Q: The target is a DUF3047 domain-containing protein from unclassified Candidatus Rokubacteria: MSLAVAGLALALTLGAGPSRAVRVDDWASRQAGPLELGGAWRTYPFYERPAFTQPPAVVVDGGRPALRLSTDNESMRLGRALKVDLRQTPRLVWEWKALVLPERGDVRNRRLNDQAARLMVVFEGMRGIAYVWDTSAPVGAETQPDLLEIFQRVLIVVRSGASGVGQWHRQTRDVHADYRRVFGEEPRATNFIGLESHSNDTRSQSAALFGAVYFEPR

The starting binder is a nanobody: QVQLVESGGGLVQAGGSLRLSCAASGAISSLFYMTWFRQAPGKEREFVAAVNVATGSTTYLPSVKGRFTISRDNAKNTVYLQMSSLKPEDTAVYYCGGVNNPYFSSASGVDYWGQGTQVTVSS

Predicted starting complex, target first:
């Protein structure tokens, strides 16, 4: 009756996977094909019946489940409410593959601010950090928050240009540290995580795949 | 469509308190935030407070932080603005707003407005 203790201890040892991580999504449990909206994921702004040129879809790319975003002179923003305590799990880890870079996309120019991919993190207090794969701006380029706006957002270029297009890349950011650096304050929890692809400013096309996205301890 | 109806405004002496209410109806599942703005005579609408309807996270205009509290009652789809330690400069029409985006930068990003309720703070 109490002889399961050794088996439980072994199972806990073998089950020491990412139980301490906060998963945003890994697409693995989802049916391939158009992403069903109305569960965790929704457009922002919200549209009950969004019209996309190519609907966002779960695909399998070389055995890797992923979300595909593809745009033609449009913006696609999908996101979910998610509270993450960055004191516990400050490391954001994700995988992505750019497929099509929007022509002349450049985070430094408002009229050309399109990217193949953005990972948006929204924090309590109306602040945001987006990690982007830009076409033109160099890696490490950042925007400045507009202190006169209610929502203060910083875009950080973590990949750029055609180098590595068509290949999977794993990215890691200490979001707690990034927030402190760009805003000068301790971050509060997140409240929303977004995946985006944009081609409307450049009037061109964009496409990317997003693999697993999660927050983990240091 | 979302409809927003404010109530609770009035005349109050400086140092006093008021509680504003905003009842939301219609397609309210589209909302990420409910917010309060205010407009004093001759000025533009000014952000006051917002609450994320999914998480309960709040944001305040710095000059009202500590004096005003935004809260919500999910069962009634109603948002409140509890105002205390009121000052004459808080005199304004207070507008409830609904936002269907996880963020907004200004009043122009608010998707739905109520008709407003007058708050007058006498010295």
């Amino acid at each position: 009756m109490s002889l399961a203790v050794a088996g439980l201890a072994l199972a806990l040892t073998l089950g020491a996977g990412p139980s301490r991580a906060v998963r945003v999504d890994d697409w693995a449990s989802r049916q391939a094909g158009p992403l069903e909206l109305g569960g965790a994921w929704r457009t922002y702004p919200f549209y009950e019946r969004p019209a996309f040129t190519q609907p966002p879809a779960v695909v399998v790319d070389g055995g890797r489940p992923a979300l595909r975003l593809s745009t033609d002179n449009e913006s696609m923003r999908l996101g979910r409410a998610l509270k993450v305590d960055l004191r516990q799990t400050p490391r954001l880890v994700w995988e992505w593959k750019a497929l099509v870079l929007p022509e002349r996309g450049d985070v430094r120019n408002r009229r050309l601010n399109d990217q193949a991919a953005r990972l948006m993190v929204v924090f309590e207090g109306m602040r945001g950090i987006a990690y982007v794969w830009d076409t033109s701006a160099p890696v490490g380029a950042e925007t400045q928050p507009d202190l006169l706006e209610i929502f203060q957002r910083v875009l950080i270029v973590v990949r750029s240009g055609a180098s590595g297009v068509g290949q999977w890349h794993r990215q890691t950011r200490d979001v707690h540290a990034d927030y402190r650096r760009v805003f000068g304050e301790e971050p509060r929890a997140t409240n929303f995580i977004g995946l985006e692809s944009h081609s409307n400013d450049t009037r061109s096309q964009s496409a990317a795949l997003f693999g697993a996205v999660y927050f983990e301890p240091r | 469509q979302v409809q927003l109806v404010e109530s609770g405004g009035g005349l109050v002496q400086a140092g006093g308190s008021l509680r504003l209410s905003c009842a939301a109806s219609g397609a309210i599942s589209s909302l990420f935030y409910m917010t309060w703005f205010r407009q004093a005579p001759g000025k533009e609408r000014e952000f006051v407070a917002a609450v994320n309807v999914a998480t309960g996270s709040t944001t305040y205009l710095p000059s009202v932080k500590g004096r005003f509290t935004i809260s919500r009652d999910n069962a009634k789809n109603t948002v409140y603005l509890q105002m205390s330690s009121l000052k004459p400069e808080d005199t304004a029409v207070y507008y409830c707003g609904g936002v269907n985006n996880p963020y907004f930068s200004s009043a122009s990003g608010v998707d739905y407005w109520g008709q407003g309720t007058q708050v007058t703070v006498s010295s």

How does it sit on the target?

A: The structures and binding effects here all come from computation, not measurement. Numbering runs sequentially along each chain, without an antibody scheme.

The binder's CDR3 loop makes backbone hydrogen bonds to target F46, I150 and F151, and lies against target Y44 and F192. CDR1 reaches target R42, M126 and F192, CDR2 meets target E124 and M126, and framework residues F37 and F47 cover target I150. This is the initial working design.

Q: Binder S57, in CDR2, rests against target E124. Does S57K improve or worsen predicted binding?

A: It worsens it greatly. No reliable bound arrangement emerges, so the cause is uncertain. Lysine may be too long here, despite the opposite charge nearby.

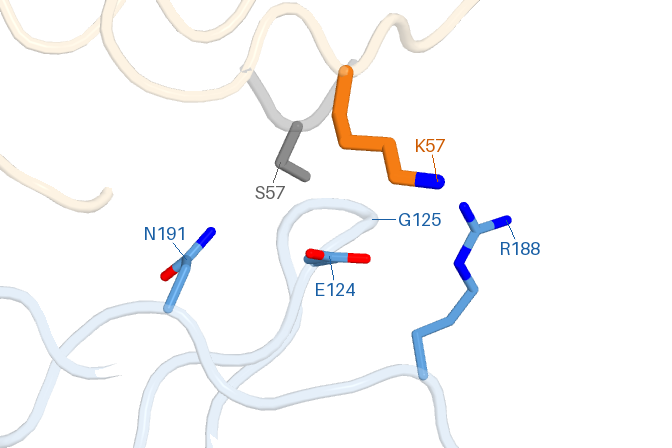
S57K with target E124, G125, R188 and N191, showing the old side chain in gray, the new in orange and target residues in blue. Dashes in these pictures mark polar contacts in a single prediction; the text goes by what most predictions agree on, which may be fewer bonds.

Q: Binder N52, in CDR2, grazes target N191. Is N52Q an improvement over the working design?

A: No, it's predicted to be on par. The longer amide hydrogen-bonds to target N191, including its backbone, but may only be replacing bonds to water.

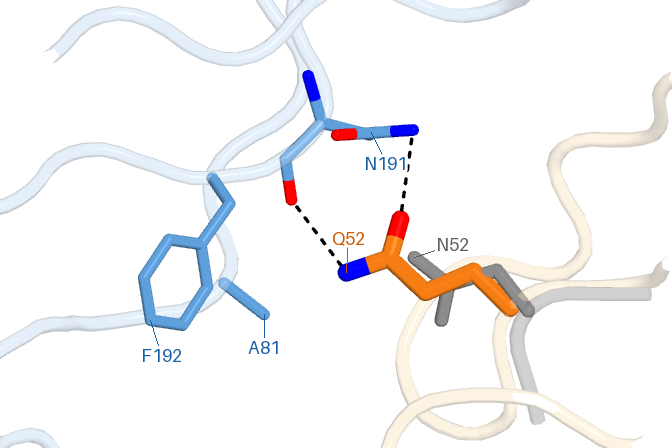
N52Q beside target A81, N191 and F192.

Q: In CDR1, binder Y33 lies against target M126. Will Y33W let the binder engage more strongly?

A: No, about as strongly in the predictions. Tryptophan keeps that contact, suggesting either aromatic ring can cover the methionine.

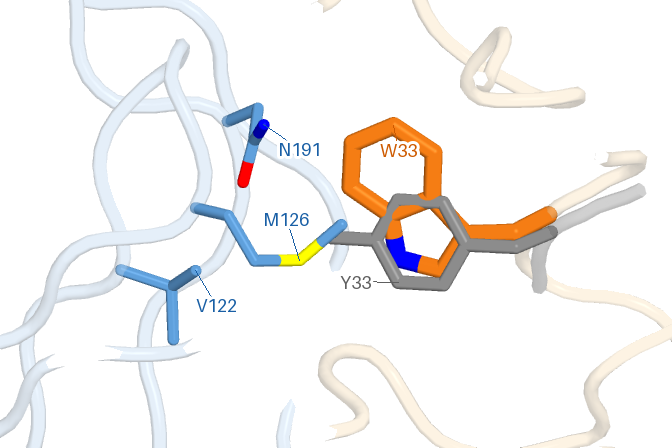
Y33W with target V122, M126 and N191.

Q: Binder N100, in CDR3, pairs backbone to backbone with target F46. Is the N100L variant tighter or looser?

A: Looser, as modelled. The hydrogen bond disappears, and leucine only brushes target P45 and F46. Binder Y103 gains contacts with target Y44, M120 and E196, apparently without compensating.

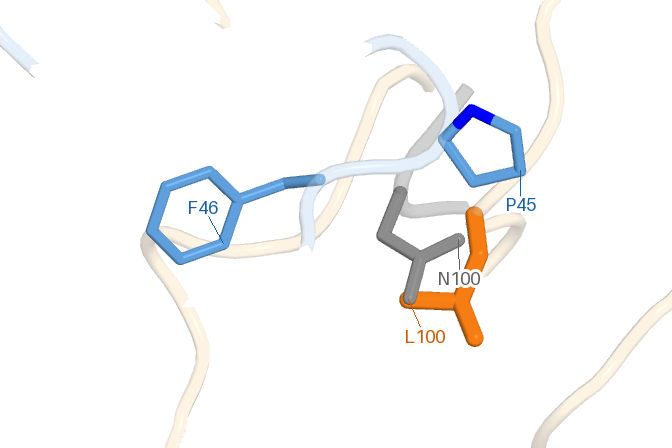
N100L beside target P45 and F46.

Q: Does N100G, at that same partner of target F46, make a better binder?

A: No, a worse one is predicted. Glycine also loses the bond and only skims target Y44, P45 and F46. Since both a greasy residue and a flexible one do this, asparagine may help position the backbone.

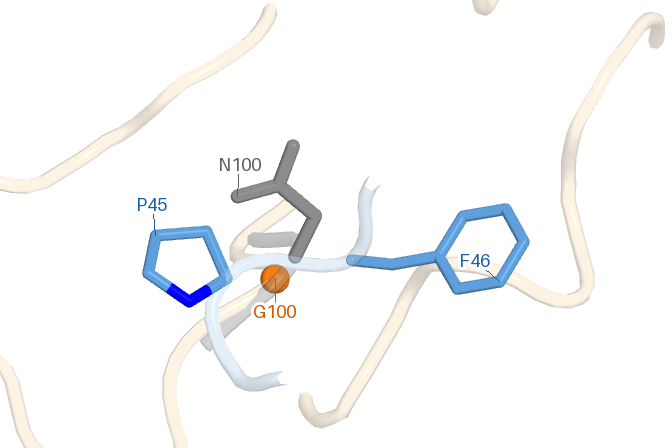
N100G beside target P45 and F46.

Q: Binder P102, in CDR3, nestles against target Y44 and F192. Does P102G improve or worsen binding?

A: It sharply worsens predicted binding, leaving no dependable placement. Proline probably both stiffens the loop and offers those aromatic rings a nonpolar surface, and glycine does neither.

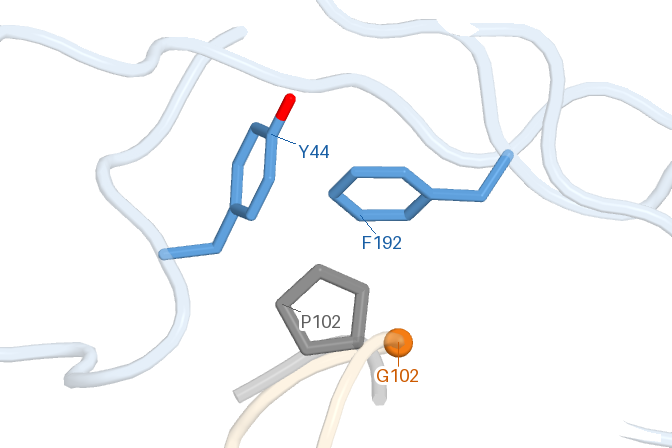
P102G with target Y44 and F192.

Q: Binder S105, in CDR3, touches target E149 and shares a backbone hydrogen bond with target I150. Is S105I an improvement?

A: No, it's a predicted step backward. Both interactions go, leaving glancing contact with target I150 and F151. The branched side chain may disturb the backbone pairing.

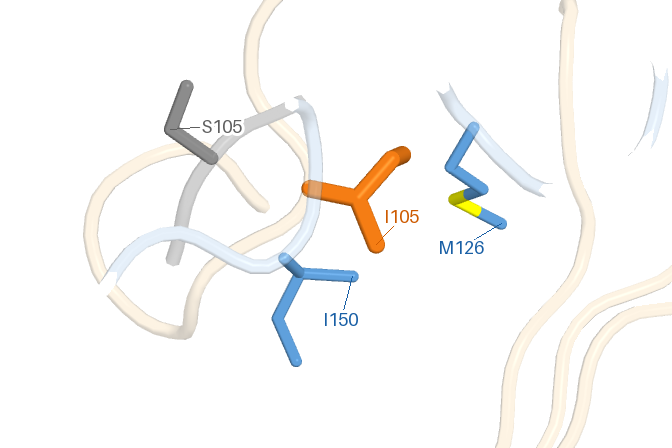
S105I with target M126 and I150, the old binder laid onto the new pose.

Q: Binder A107, in CDR3, has no consistent target contact. Will A107S strengthen engagement?

A: No, expected strength is about the same. Serine finds no lasting partner either, which likely explains it.

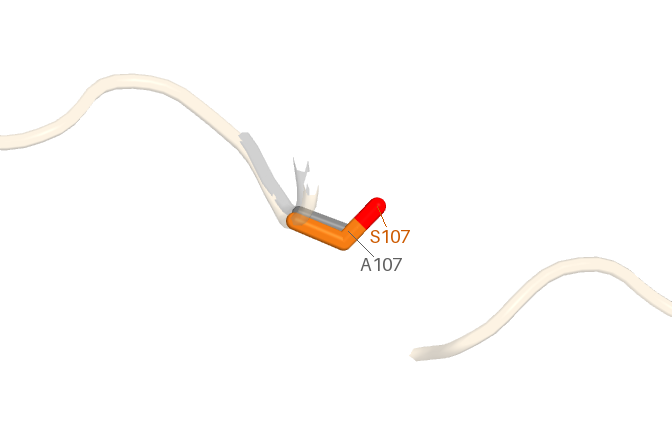
A107S, with no target residue close enough to draw.

Q: Binder F104, in CDR3, presses on target M126 and I150 and pairs its backbone with target F151. Is the F104T variant tighter or looser?

A: Far looser, by prediction, with no convincing bound structure. Small, polar threonine presumably cannot replace the ring's hydrophobic coverage.

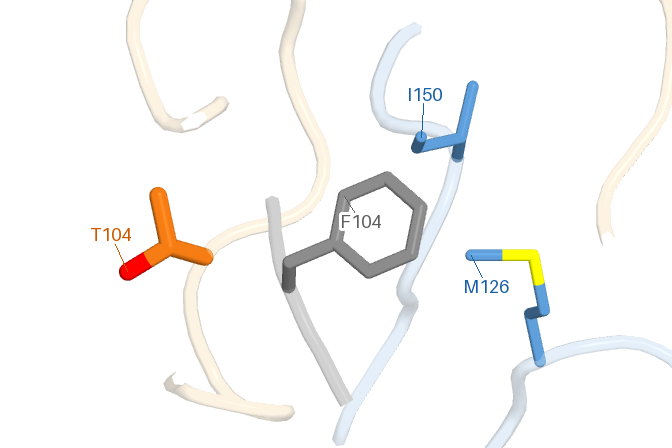
F104T with target M126 and I150.

Q: Returning to binder N52 and its light touch on target N191, does N52S make a better binder?

A: No, the prediction is essentially no different. Serine also just grazes that residue, suggesting the original amide contributes little.

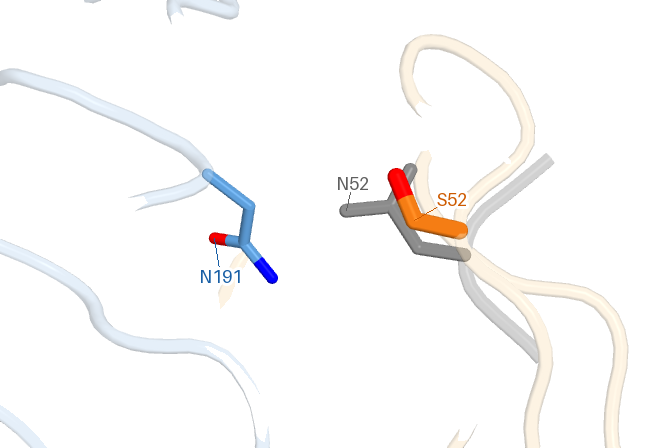
N52S beside target N191.

Q: Y33P replaces the binder's CDR1 ring on target M126. Does it improve or worsen binding?

A: It severely worsens computed binding, and the binder cannot be placed reliably. Unlike tryptophan, proline removes the aromatic surface, and it may also distort the backbone.

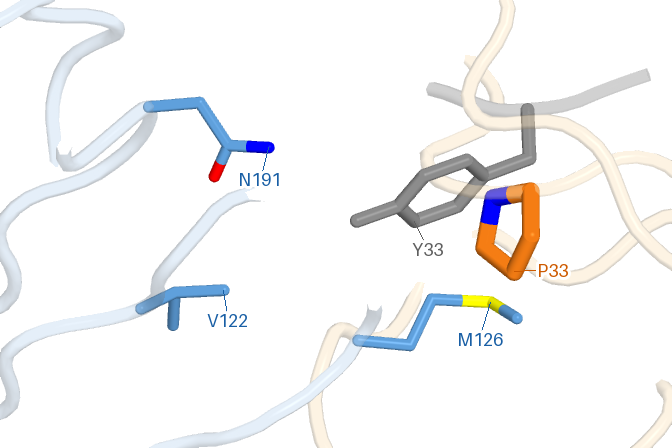
Y33P with target V122, M126 and N191.

Q: Binder T58, in CDR2, scarcely reaches target R188. Is T58H an improvement?

A: No, it's modelled as on par. A hydrogen bond forms from its backbone to target R188, perhaps too peripheral to matter. The working design is still the starting sequence.

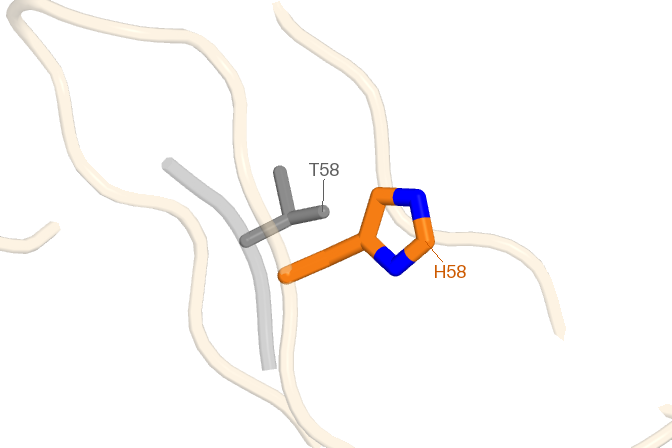
T58H, with no target residue near enough to draw.

Q: Binder Y103, in CDR3, sits against target Y44 and F151. Will Y103I let the binder engage more strongly?

A: Yes, far more strongly in the predictions, and it joins the working design. Isoleucine touches the same two residues, so the contacts alone don't explain the gain. A compact nonpolar side chain may fit there better, with no hydroxyl to accommodate.

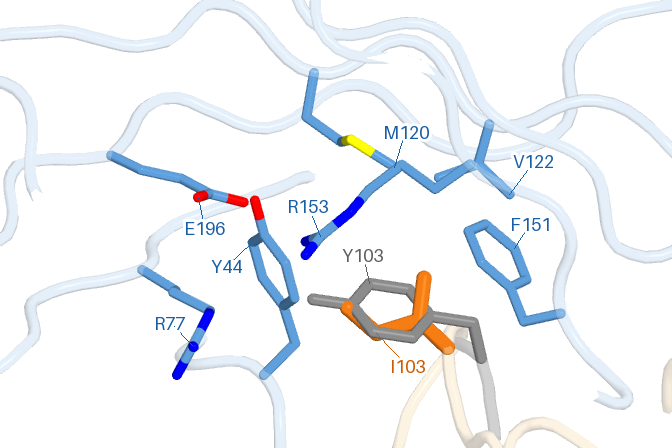
Y103I among target Y44, M120, V122, F151 and E196.

Q: Binder A50, in CDR2, contacts target M126. Relative to the new working design, is the A50V variant tighter or looser?

A: Looser, as computed, so alanine stays. Valine keeps the same contact, leaving the cause unclear, though its extra bulk may crowd the site.

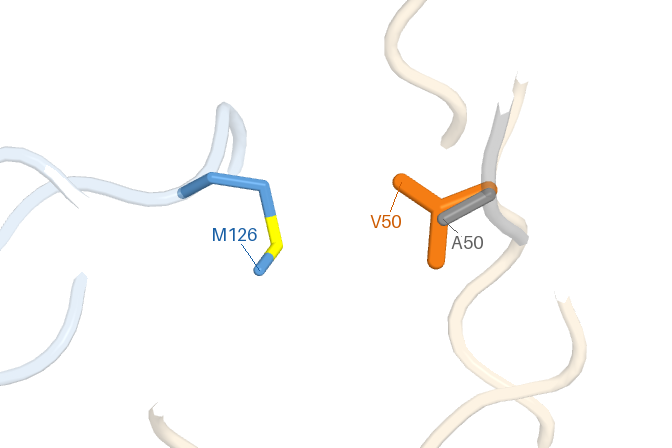
A50V beside target M126.

Q: Binder N52 now lightly brushes target E124 and N191. Does N52F make a better binder?

A: Yes, it's predicted to, and the edit is kept. Phenylalanine lies against target N191 and F192, plausibly supplying a broad nonpolar face that glutamine and serine lack in the earlier rounds.

Other shifts may contribute. Binder T55 trades a hydrogen bond with target E124 for one with target N191, which binder F32 stops touching. Target R42 gains a backbone hydrogen bond from binder S29 and loses one from binder N100.

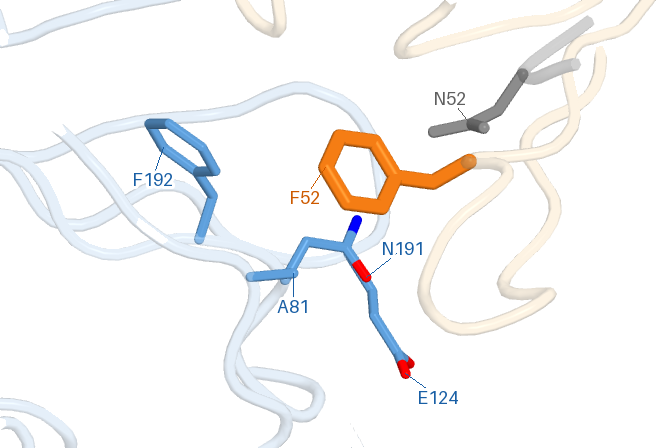
N52F with target A81, E124, N191 and F192.

Q: Binder S105 now touches and hydrogen-bonds to target E149, while pairing with target I150. Does S105K improve or worsen binding?

A: Neither; it looks neutral in the predictions, so serine stays. Lysine loses the hydrogen bond to target E149 but still rests against it. Unlike isoleucine, it preserves the backbone pairing, which seems to matter more.

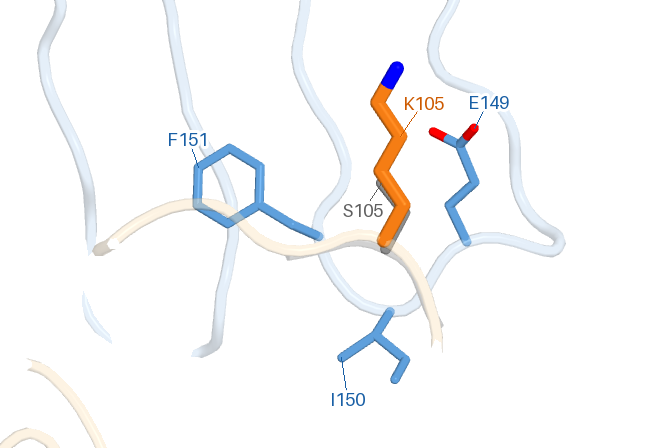
S105K with target E149, I150 and F151.

Q: Which design comes out best overall?

A: Y103I/N52F, predicted to bind far better than the start, with a confidently modelled interface: QVQLVESGGGLVQAGGSLRLSCAASGAISSLFYMTWFRQAPGKEREFVAAVFVATGSTTYLPSVKGRFTISRDNAKNTVYLQMSSLKPEDTAVYYCGGVNNPIFSSASGVDYWGQGTQVTVSS

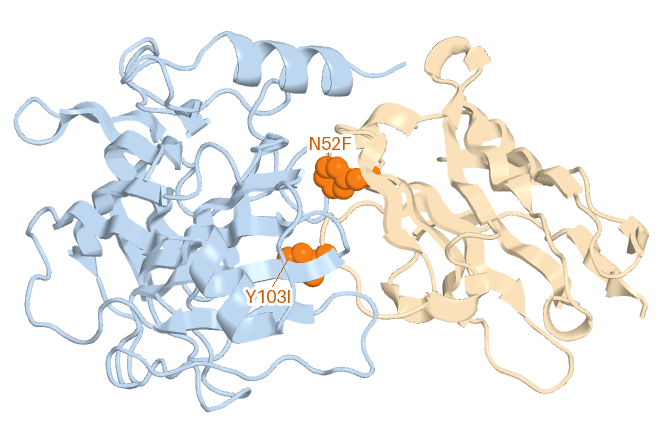
The whole final complex, with the target pale blue, the binder pale orange and the Y103I/N52F side chains as orange spheres.

Q: What does this target want from a binder?

A: The predictions favor hydrophobic coverage around a backbone-paired CDR3. In that loop, they favor P102 against target Y44 and F192, compact I103 against target F151 and, in the final complex, M120, and aromatic F104 against target M126 and I150. The pairing holds with asparagine at binder position 100 and serine or lysine at 105.

Elsewhere on the binder, they favor an aromatic ring at 33 over target M126, phenylalanine at 52 against target N191 and F192, and small residues at 50 and 57. Binder F32, F37 and F47 add nonpolar contacts, though no round tests them.

The predictions argue most strongly against glycine at 102, threonine at 104, proline at 33 and lysine at 57. They also disfavor valine at 50 and edits that break CDR3's backbone bonds, while extra hydrogen bonds alone bring no clear predicted gain.